The binder covers a surface of a DUF5615 domain-containing protein from Chloroflexota that combines the largely nonpolar face of one helix, a strand near the C-terminus, and charged residues on neighbouring loops and a second helix.

Target sequence: MKEEDNKTPPKLLLDEHIWLYLAKLLREQGFDVTHVNEVDLVATPDNKIMEYAISKKMAVVTFNIKDYIPLAIQYVEDGKEHYGVVVSKELSRGELQKRVIKLLKNVTAEELMNSVRYL

Starting sequence of the 66-residue minibinder: DDDEEEDPELQKEVQRMYKSVYRYVKKRRKKGDDSEESRKKIREMLQELIEYIIHNAKKQDKDDDD

The predicted pose of the binder on its target:
């Protein structure tokens, strides 16, 4: 038996280096995706972006592997939860869209919680 | 194109390596272990994970062993 309520896609917050319109395109497909530009977090320190994402129960999607993986571990050291960090190399816009859609369709918010995934 | 195709082995290894760091840090926190040895171990595990991602994400199309 498949239970649609138990397969909740993650909510995503896209980092400033990701194509701005991707968030709108994914929202038109019914996913909960926000870009940092849309919430005035451009040029904001990574820890503040992470705080915002956590306040909204969002995973962060970023190309900044060097900064976000240690930040995720700092949360574990502090006994705090986060809703996921998704890292990637830079990709073409079409390929990035395909992989983010695949993530949204195949990974639940619960599975992504406190995790790091490579896109 | 195969060069831009998803790499399930890379994603799987990243998850495995991250879970190892995660478990170590949780055990350290539960024990209250704030020793320099434990801090060094965490730094080493993180460095290994980050370097693995960066090296495998960069295309090795120059001076590849193959």
């Amino acid at each position: 038996m498949k239970e649609e309520d138990n397969k909740t896609p993650p909510k995503l917050l896209l980092d400033e280096h990701i194509w701005l319109y991707l968030a709108k395109l994914l929202r038109e497909q019914g996913f909960d995706v926000t870009h940092v530009n849309e919430v005035d977090l451009v040029a904001t320190p990574d820890n503040k972006i992470m705080e915002y994402a956590i306040s909204k129960k969002m995973a962060v999607v970023t190309f900044n592997i060097k900064d976000y993986i240690p930040l995720a571990i700092q949360y574990v050291e502090d006994g705090k939860e986060h809703y996921g960090v998704v890292v990637s190399k830079e990709l073409s816009r079409g390929e990035l869209q395909k992989r983010v859609i695949k993530l949204l369709k195949n990974v639940t918010a619960e599975e992504l919680m406190n995790s790091v995934r490579y896109l | 194109d195969d060069d831009e195709e998803e790499d399930p082995e890379l994603q799987k290894e990243v998850q495995r390596m991250y879970k190892s760091v995660y478990r170590y840090v949780k055990k350290r926190r539960k024990k209250g272990d704030d020793s320099e040895e434990s801090r060094k171990k965490i730094r080493e595990m993180l460095q290994e994970l980050i370097e693995y991602i960066i090296h495998n994400a960069k295309k090795q199309d120059k001076d590849d062993d193959d």

The binder's first helix lies over target Ile73, Val76 and Tyr118, its second over Ile65, Lys66, Ile69 and Pro70, and its acidic N-terminal loop near Arg99. All structures and binding effects described here are computed, not measured. Each variant is compared with the parent, the best design up to that point, and mutations always refer to the binder.

## Q11F and A57V

For this binder, Q11F with A57V is predicted to hinder binding. In the first helix, Gln11 rests against target Tyr118, whereas phenylalanine only grazes it. In the second, Val57 keeps alanine's contact with target Lys89 and adds Tyr118. Position 11 is the likelier cause, though neither mutation is tested alone.

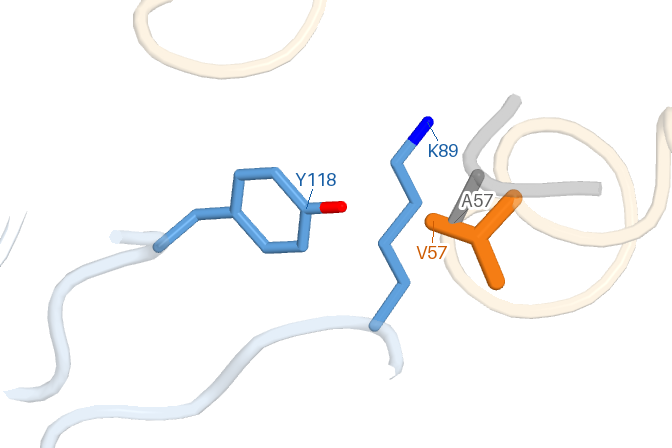
A57V near target Lys89 and Tyr118, with the old side chain gray, the new one orange and target residues blue. Dashes in these pictures mark polar contacts in a single prediction; the text goes by what most predictions agree on, which may be fewer bonds.

## E4D and R28L

Following E4D and R28L, the binder is expected to bind about as tightly as the parent. The shorter Asp4 exchanges glutamate's contacts with target Ser92, Glu95 and Arg99 for one with Leu91. Leu28 cannot form arginine's salt bridge to target Glu77, which therefore seems dispensable.

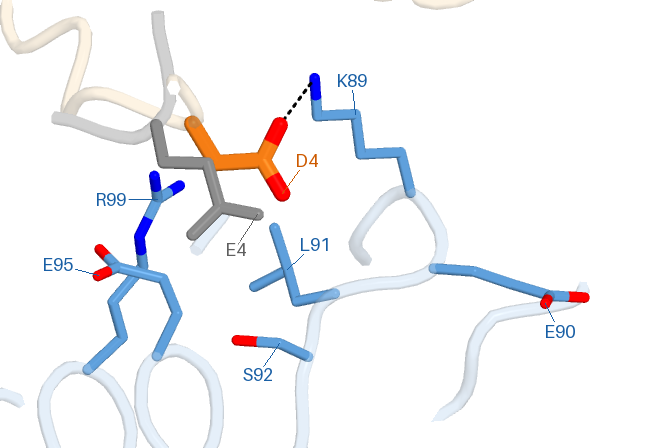
E4D beside target Leu91, Ser92, Glu95 and Arg99.

## Y22W and L49M

When Y22W and L49M enter the parent, predicted binding holds steady. Trp22 retains tyrosine's contact with target Val76 but loses Asn114, while Met49 replaces leucine against target Ile69. Both exchanges preserve hydrophobic character, which probably explains the tolerance.

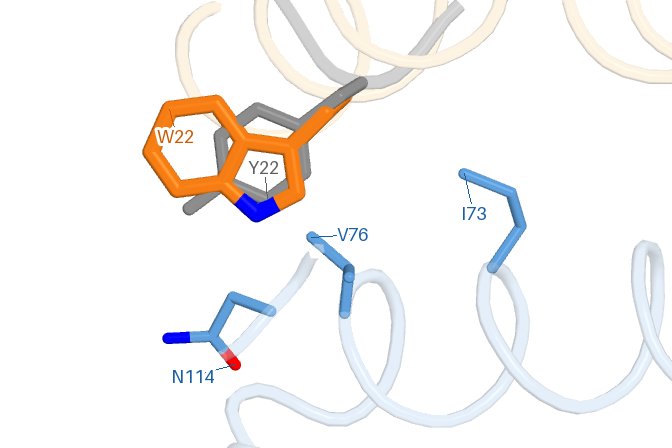
Y22W with target Ile73, Val76 and Asn114.

## E4K and A57Q

The binder bearing E4K and A57Q performs like the parent in prediction. Lys4 gives up target Ser92 and Glu95, keeping only the backbone hydrogen bond to Arg99. Gln57 still touches target Lys89 and now hydrogen-bonds to Tyr118, so this position has room beyond alanine.

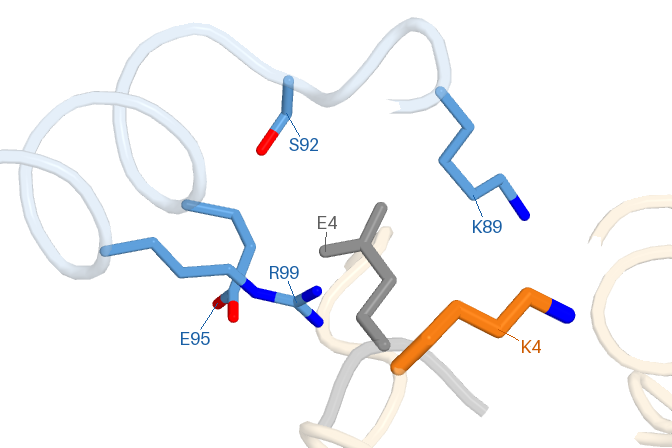
E4K near target Lys89, Ser92, Glu95 and Arg99.

## D3M and L10F

Given D3M and L10F, the binder is modelled to bind as before. Asp3 only brushes target Lys89, and methionine finds no lasting partner. Phe10 takes over leucine's contact with target Tyr118. Binder Glu4 loses its hydrogen bonds without evident cost.

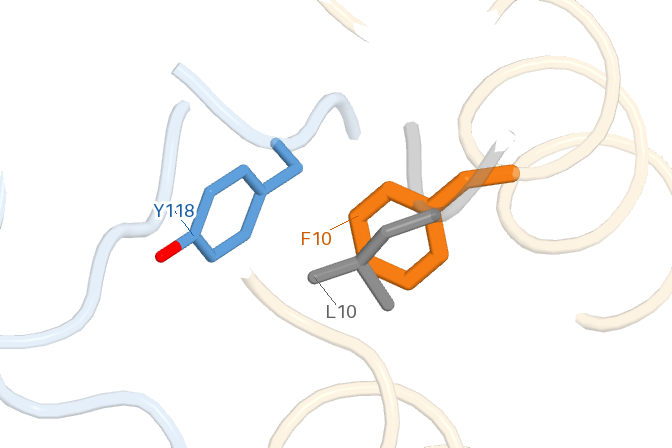
L10F against target Tyr118.

## L10Y and V25I

For this binder, L10Y with V25I is predicted to hinder binding severely. Yet Tyr10 still meets target Tyr118, and Ile25, like valine, meets target Val76 and Glu77. Binder Glu4 leaves target Ser92 and Glu95, but it does so harmlessly in other variants. The contacts do not explain so large a decline.

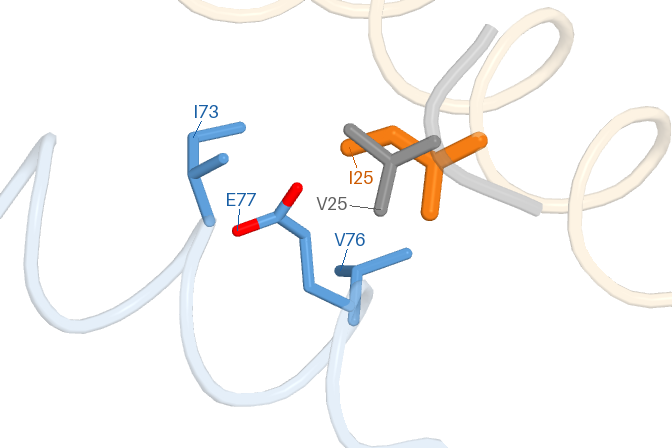
V25I beside target Ile73, Val76 and Glu77.

## V25A and L49N

Following V25A and L49N, the binder is expected to match the parent. The smaller Ala25 keeps target Val76 but loses Glu77, and polar Asn49 abandons target Ile69. The binder shifts, and its Gln15 and Lys19 gain hydrogen bonds to the target backbone at Val116 and Glu110, perhaps compensating.

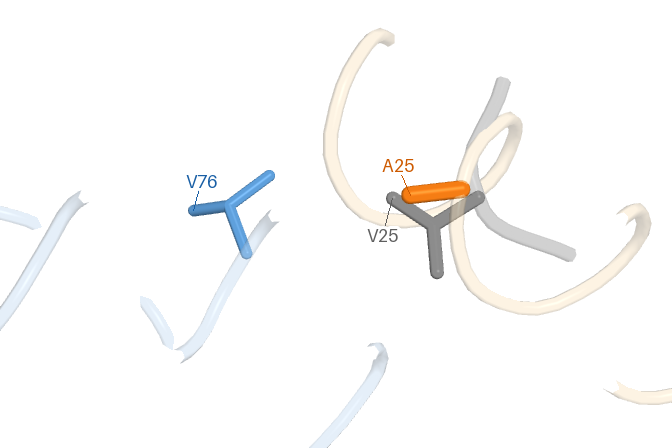
V25A near target Val76, with the old binder laid onto the new pose.

## E5N and R29D

When E5N and R29D are introduced, predicted binding declines. Asn5 loses the backbone hydrogen bond to target Arg99, as does its neighbour Glu4. Arg29 hydrogen-bonds to the backbone of target Glu77 and touches Gly79, whereas the short aspartate hardly reaches the target. Either site could be responsible.

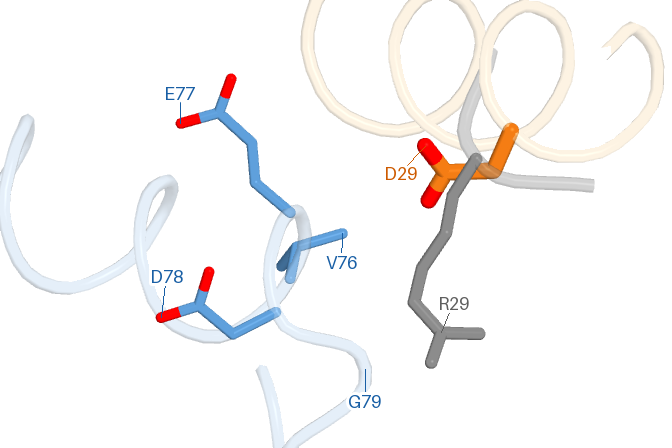
R29D near target Val76, Glu77, Asp78 and Gly79.

## E4D and L10I

The binder bearing E4D and L10I underperforms the parent in prediction. Asp4 loses target Ser92 but keeps Glu95 and Arg99, and Ile10 remains on target Tyr118. Since E4D is tolerated alongside R28L, suspicion falls on isoleucine, whose branching close to the backbone may suit this helical position less well than leucine.

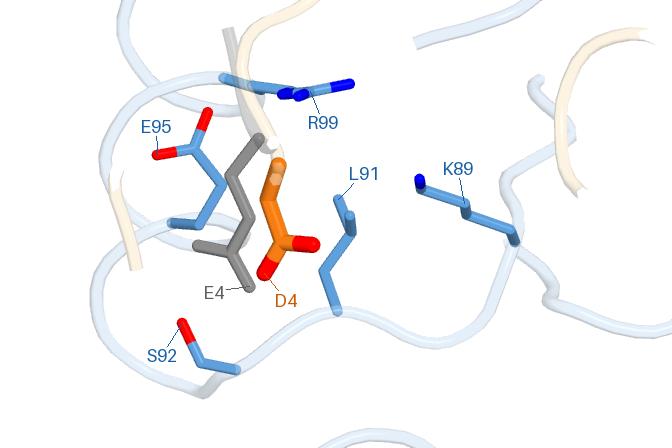
E4D with target Lys89, Leu91, Ser92, Glu95 and Arg99.

## I42T and A57I

Given I42T and A57I, the binder is modelled to bind more readily, and this variant becomes the parent. Position 42, in the second helix, only skims target Ile73 and Glu77 before and after. Ile57 offers more nonpolar surface than alanine to the long side chain of target Lys89. Binder Gln60 gains a hydrogen bond to that lysine, and binder Leu46 reaches target Ile69. Better packing is plausible, but the credit belongs to the pair.

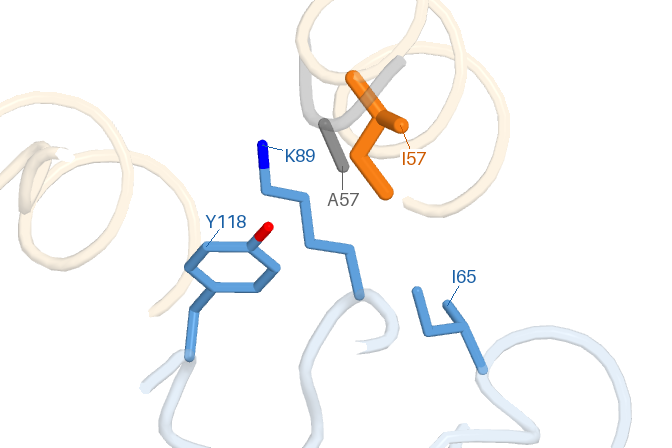
A57I with target Ile65, Lys89 and Tyr118.

## E5K and I53N

For this binder, E5K with I53N is predicted to hinder binding. Lys5 preserves the backbone hydrogen bond to target Arg99. In the second helix, Ile53 spans target Ile65 and Tyr118, but asparagine touches only Ile65. A polar group probably fits poorly between these hydrophobic side chains, although the charge reversal may contribute.

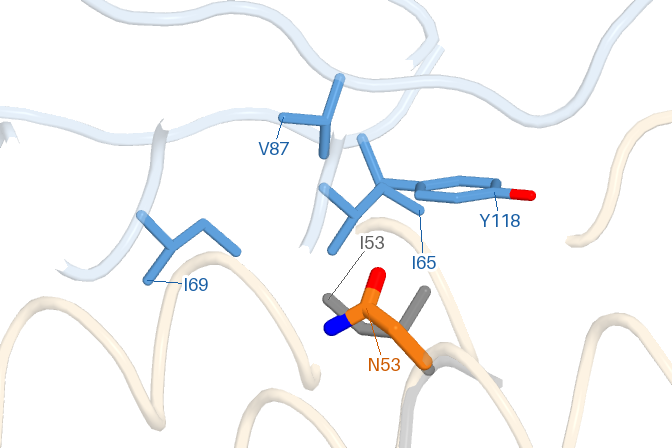
I53N among target Ile65, Ile69, Val87 and Tyr118.

## R28Q and R29E

Following R28Q and R29E, the binder is expected to bind about as tightly as the parent. Both arginines' bonds to target Glu77 disappear, and Glu29 only brushes target Val76 and Gly79. New bonds from binder Gln11 to target Leu119 and binder Asp61 to target Lys89 may compensate. Charge repulsion alone thus seems insufficient to explain the earlier R29D variant.

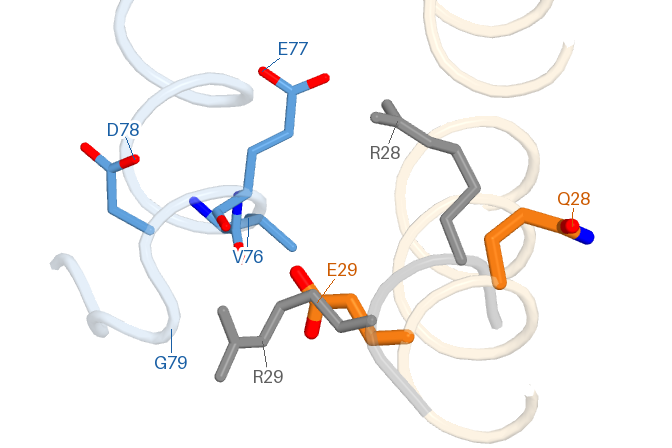
R28Q and R29E near target Val76, Glu77, Asp78 and Gly79.

## E4R and Q11R

When E4R and Q11R are introduced, predicted binding holds steady. Arg4 loses all of glutamate's contacts with target Ser92, Glu95 and Arg99. Gln11 scarcely meets the target in this parent, while Arg11 hydrogen-bonds to the backbone of target Leu119 but approaches the like-charged Arg99. These effects may cancel.

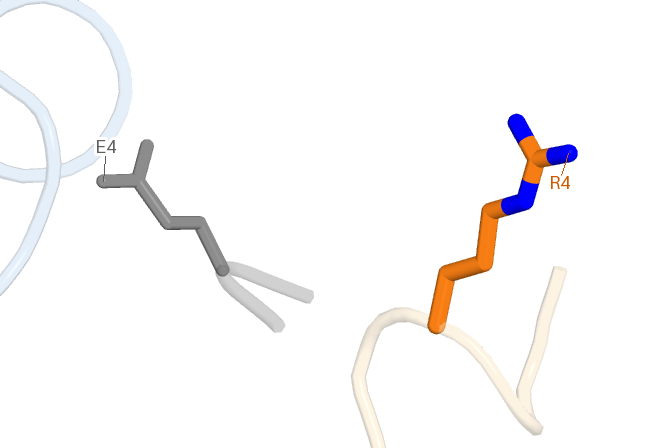
E4R, with the old binder laid onto the new pose and no target residue close enough to draw.

## Q15A and L46R

The binder bearing Q15A and L46R outperforms the parent in prediction and replaces it. Position 15 remains at the fringe of target Val116 and Arg117, where alanine may stabilise the first helix. Arg46 keeps leucine's contacts with target Pro70 and Ile73, presumably through its aliphatic stem, but loses Ile69. Binder Ile50 moves from target Lys66 to Ile69, and binder Gln11 gains a hydrogen bond to the backbone of target Leu119. The gain may be indirect and cannot be assigned to one mutation.

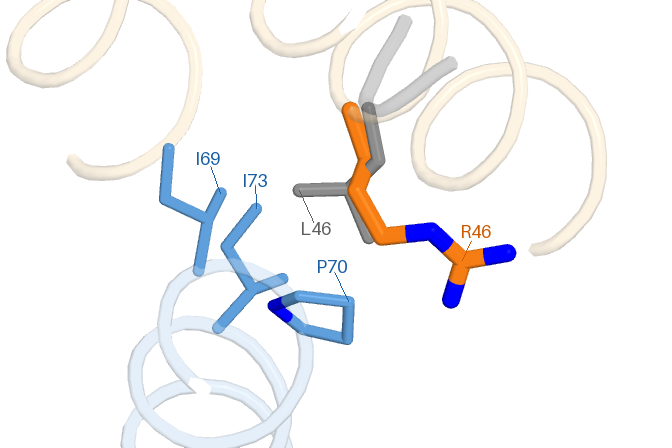
L46R over target Ile69, Pro70 and Ile73.

## I54F and Q60E

Given I54F and Q60E, the binder is modelled to bind as before. The larger Phe54 adds target Ile65 to isoleucine's contact with Lys66, and Glu60 turns the hydrogen bond to target Lys89 into a salt bridge. Such a bridge may gain little where water competes for the charges.

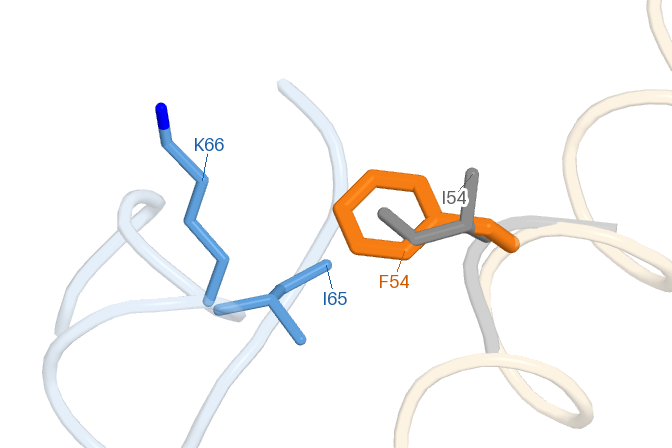
I54F against target Ile65 and Lys66.

## I54F and D61N

For this binder, I54F with D61N is predicted to be neutral. Phe54 again covers target Ile65 and Lys66. Asp61 has no stable partner in the parent, and asparagine only grazes target Lys89. Both variants suggest that an aromatic ring fits at position 54 without improving on isoleucine.

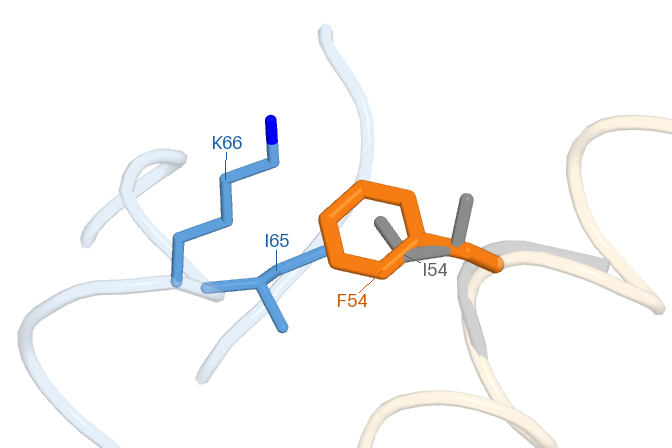
I54F beside target Ile65 and Lys66.

## D3E and I50V

Following D3E and I50V, the binder is expected to match the parent. Glu3 loses aspartate's backbone hydrogen bond to target Lys89. Val50, one carbon smaller than isoleucine, keeps target Ile69 and trades Pro70 for Lys66, apparently preserving enough nonpolar contact.

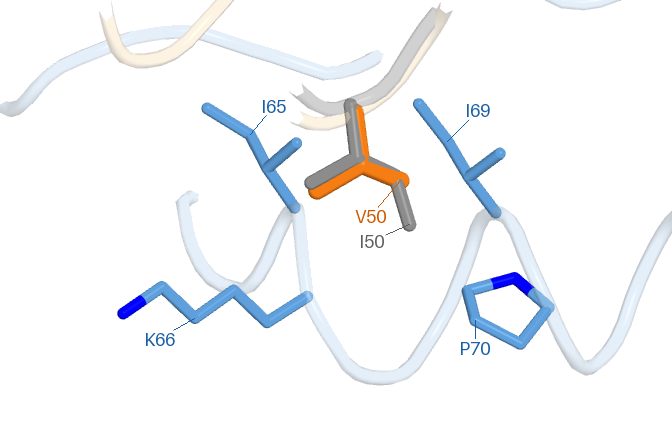
I50V with target Ile65, Lys66, Ile69 and Pro70.

## Q11K and I53T

When Q11K and I53T are introduced, predicted binding declines sharply. Lys11 stays on target Tyr118 but loses Leu119, and binder Glu4 leaves target Ser92. Thr53, like asparagine before it, retains target Ile65 and loses Tyr118. The repeated pattern suggests a need for hydrophobic bulk at position 53, though neither variant isolates it.

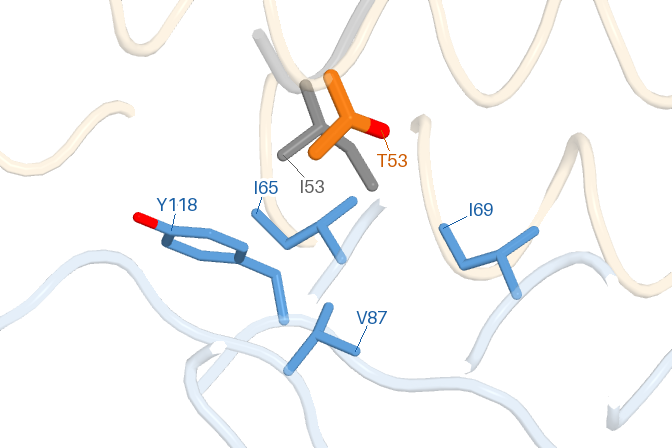
I53T among target Ile65, Ile69, Val87 and Tyr118.

## What the target asks of a binder

The best design carries Q15A, I42T, L46R and A57I. It is predicted to bind far better than the starting design, with a confidently modelled interface.

Final sequence: DDDEEEDPELQKEVARMYKSVYRYVKKRRKKGDDSEESRKKTREMRQELIEYIIHNIKKQDKDDDD

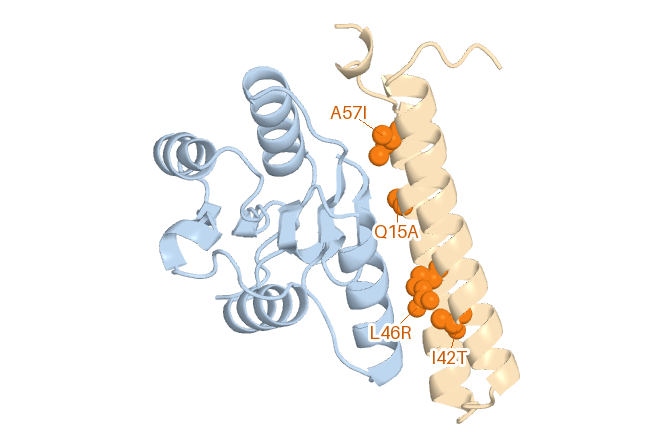
The final complex, with the target pale blue, the binder pale orange and side chains that differ from the start as orange spheres.

The predictions favor hydrophobic coverage of two adjoining regions. Binder Leu10, Gln11, Val14, Ile53 and Ile57 gather around target Tyr118, with Ile53 also reaching Ile65. Binder Tyr18, Val21, Tyr22, Val25, Arg46, Leu49 and Ile50 cover the target helix from Ile69 to Val76. Val14, Tyr18 and Val21 are never mutated, so their importance is inferred from contacts alone.

Favored side chains are isoleucine at binder positions 53 and 57, leucine or phenylalanine at 10, and glutamine or arginine at 11. Arg46 with Ala15, and Thr42 with Ile57, are supported only as pairs. Positions 22, 50 and 54 accept related hydrophobic residues, while the charges at 4 and 28 and a salt bridge from 60 appear to matter little.

The predictions argue most consistently against small polar residues at position 53. They also caution against phenylalanine or lysine at 11, isoleucine at 10, and the pairs L10Y with V25I and E5N with R29D, although each warning rests on a double mutation.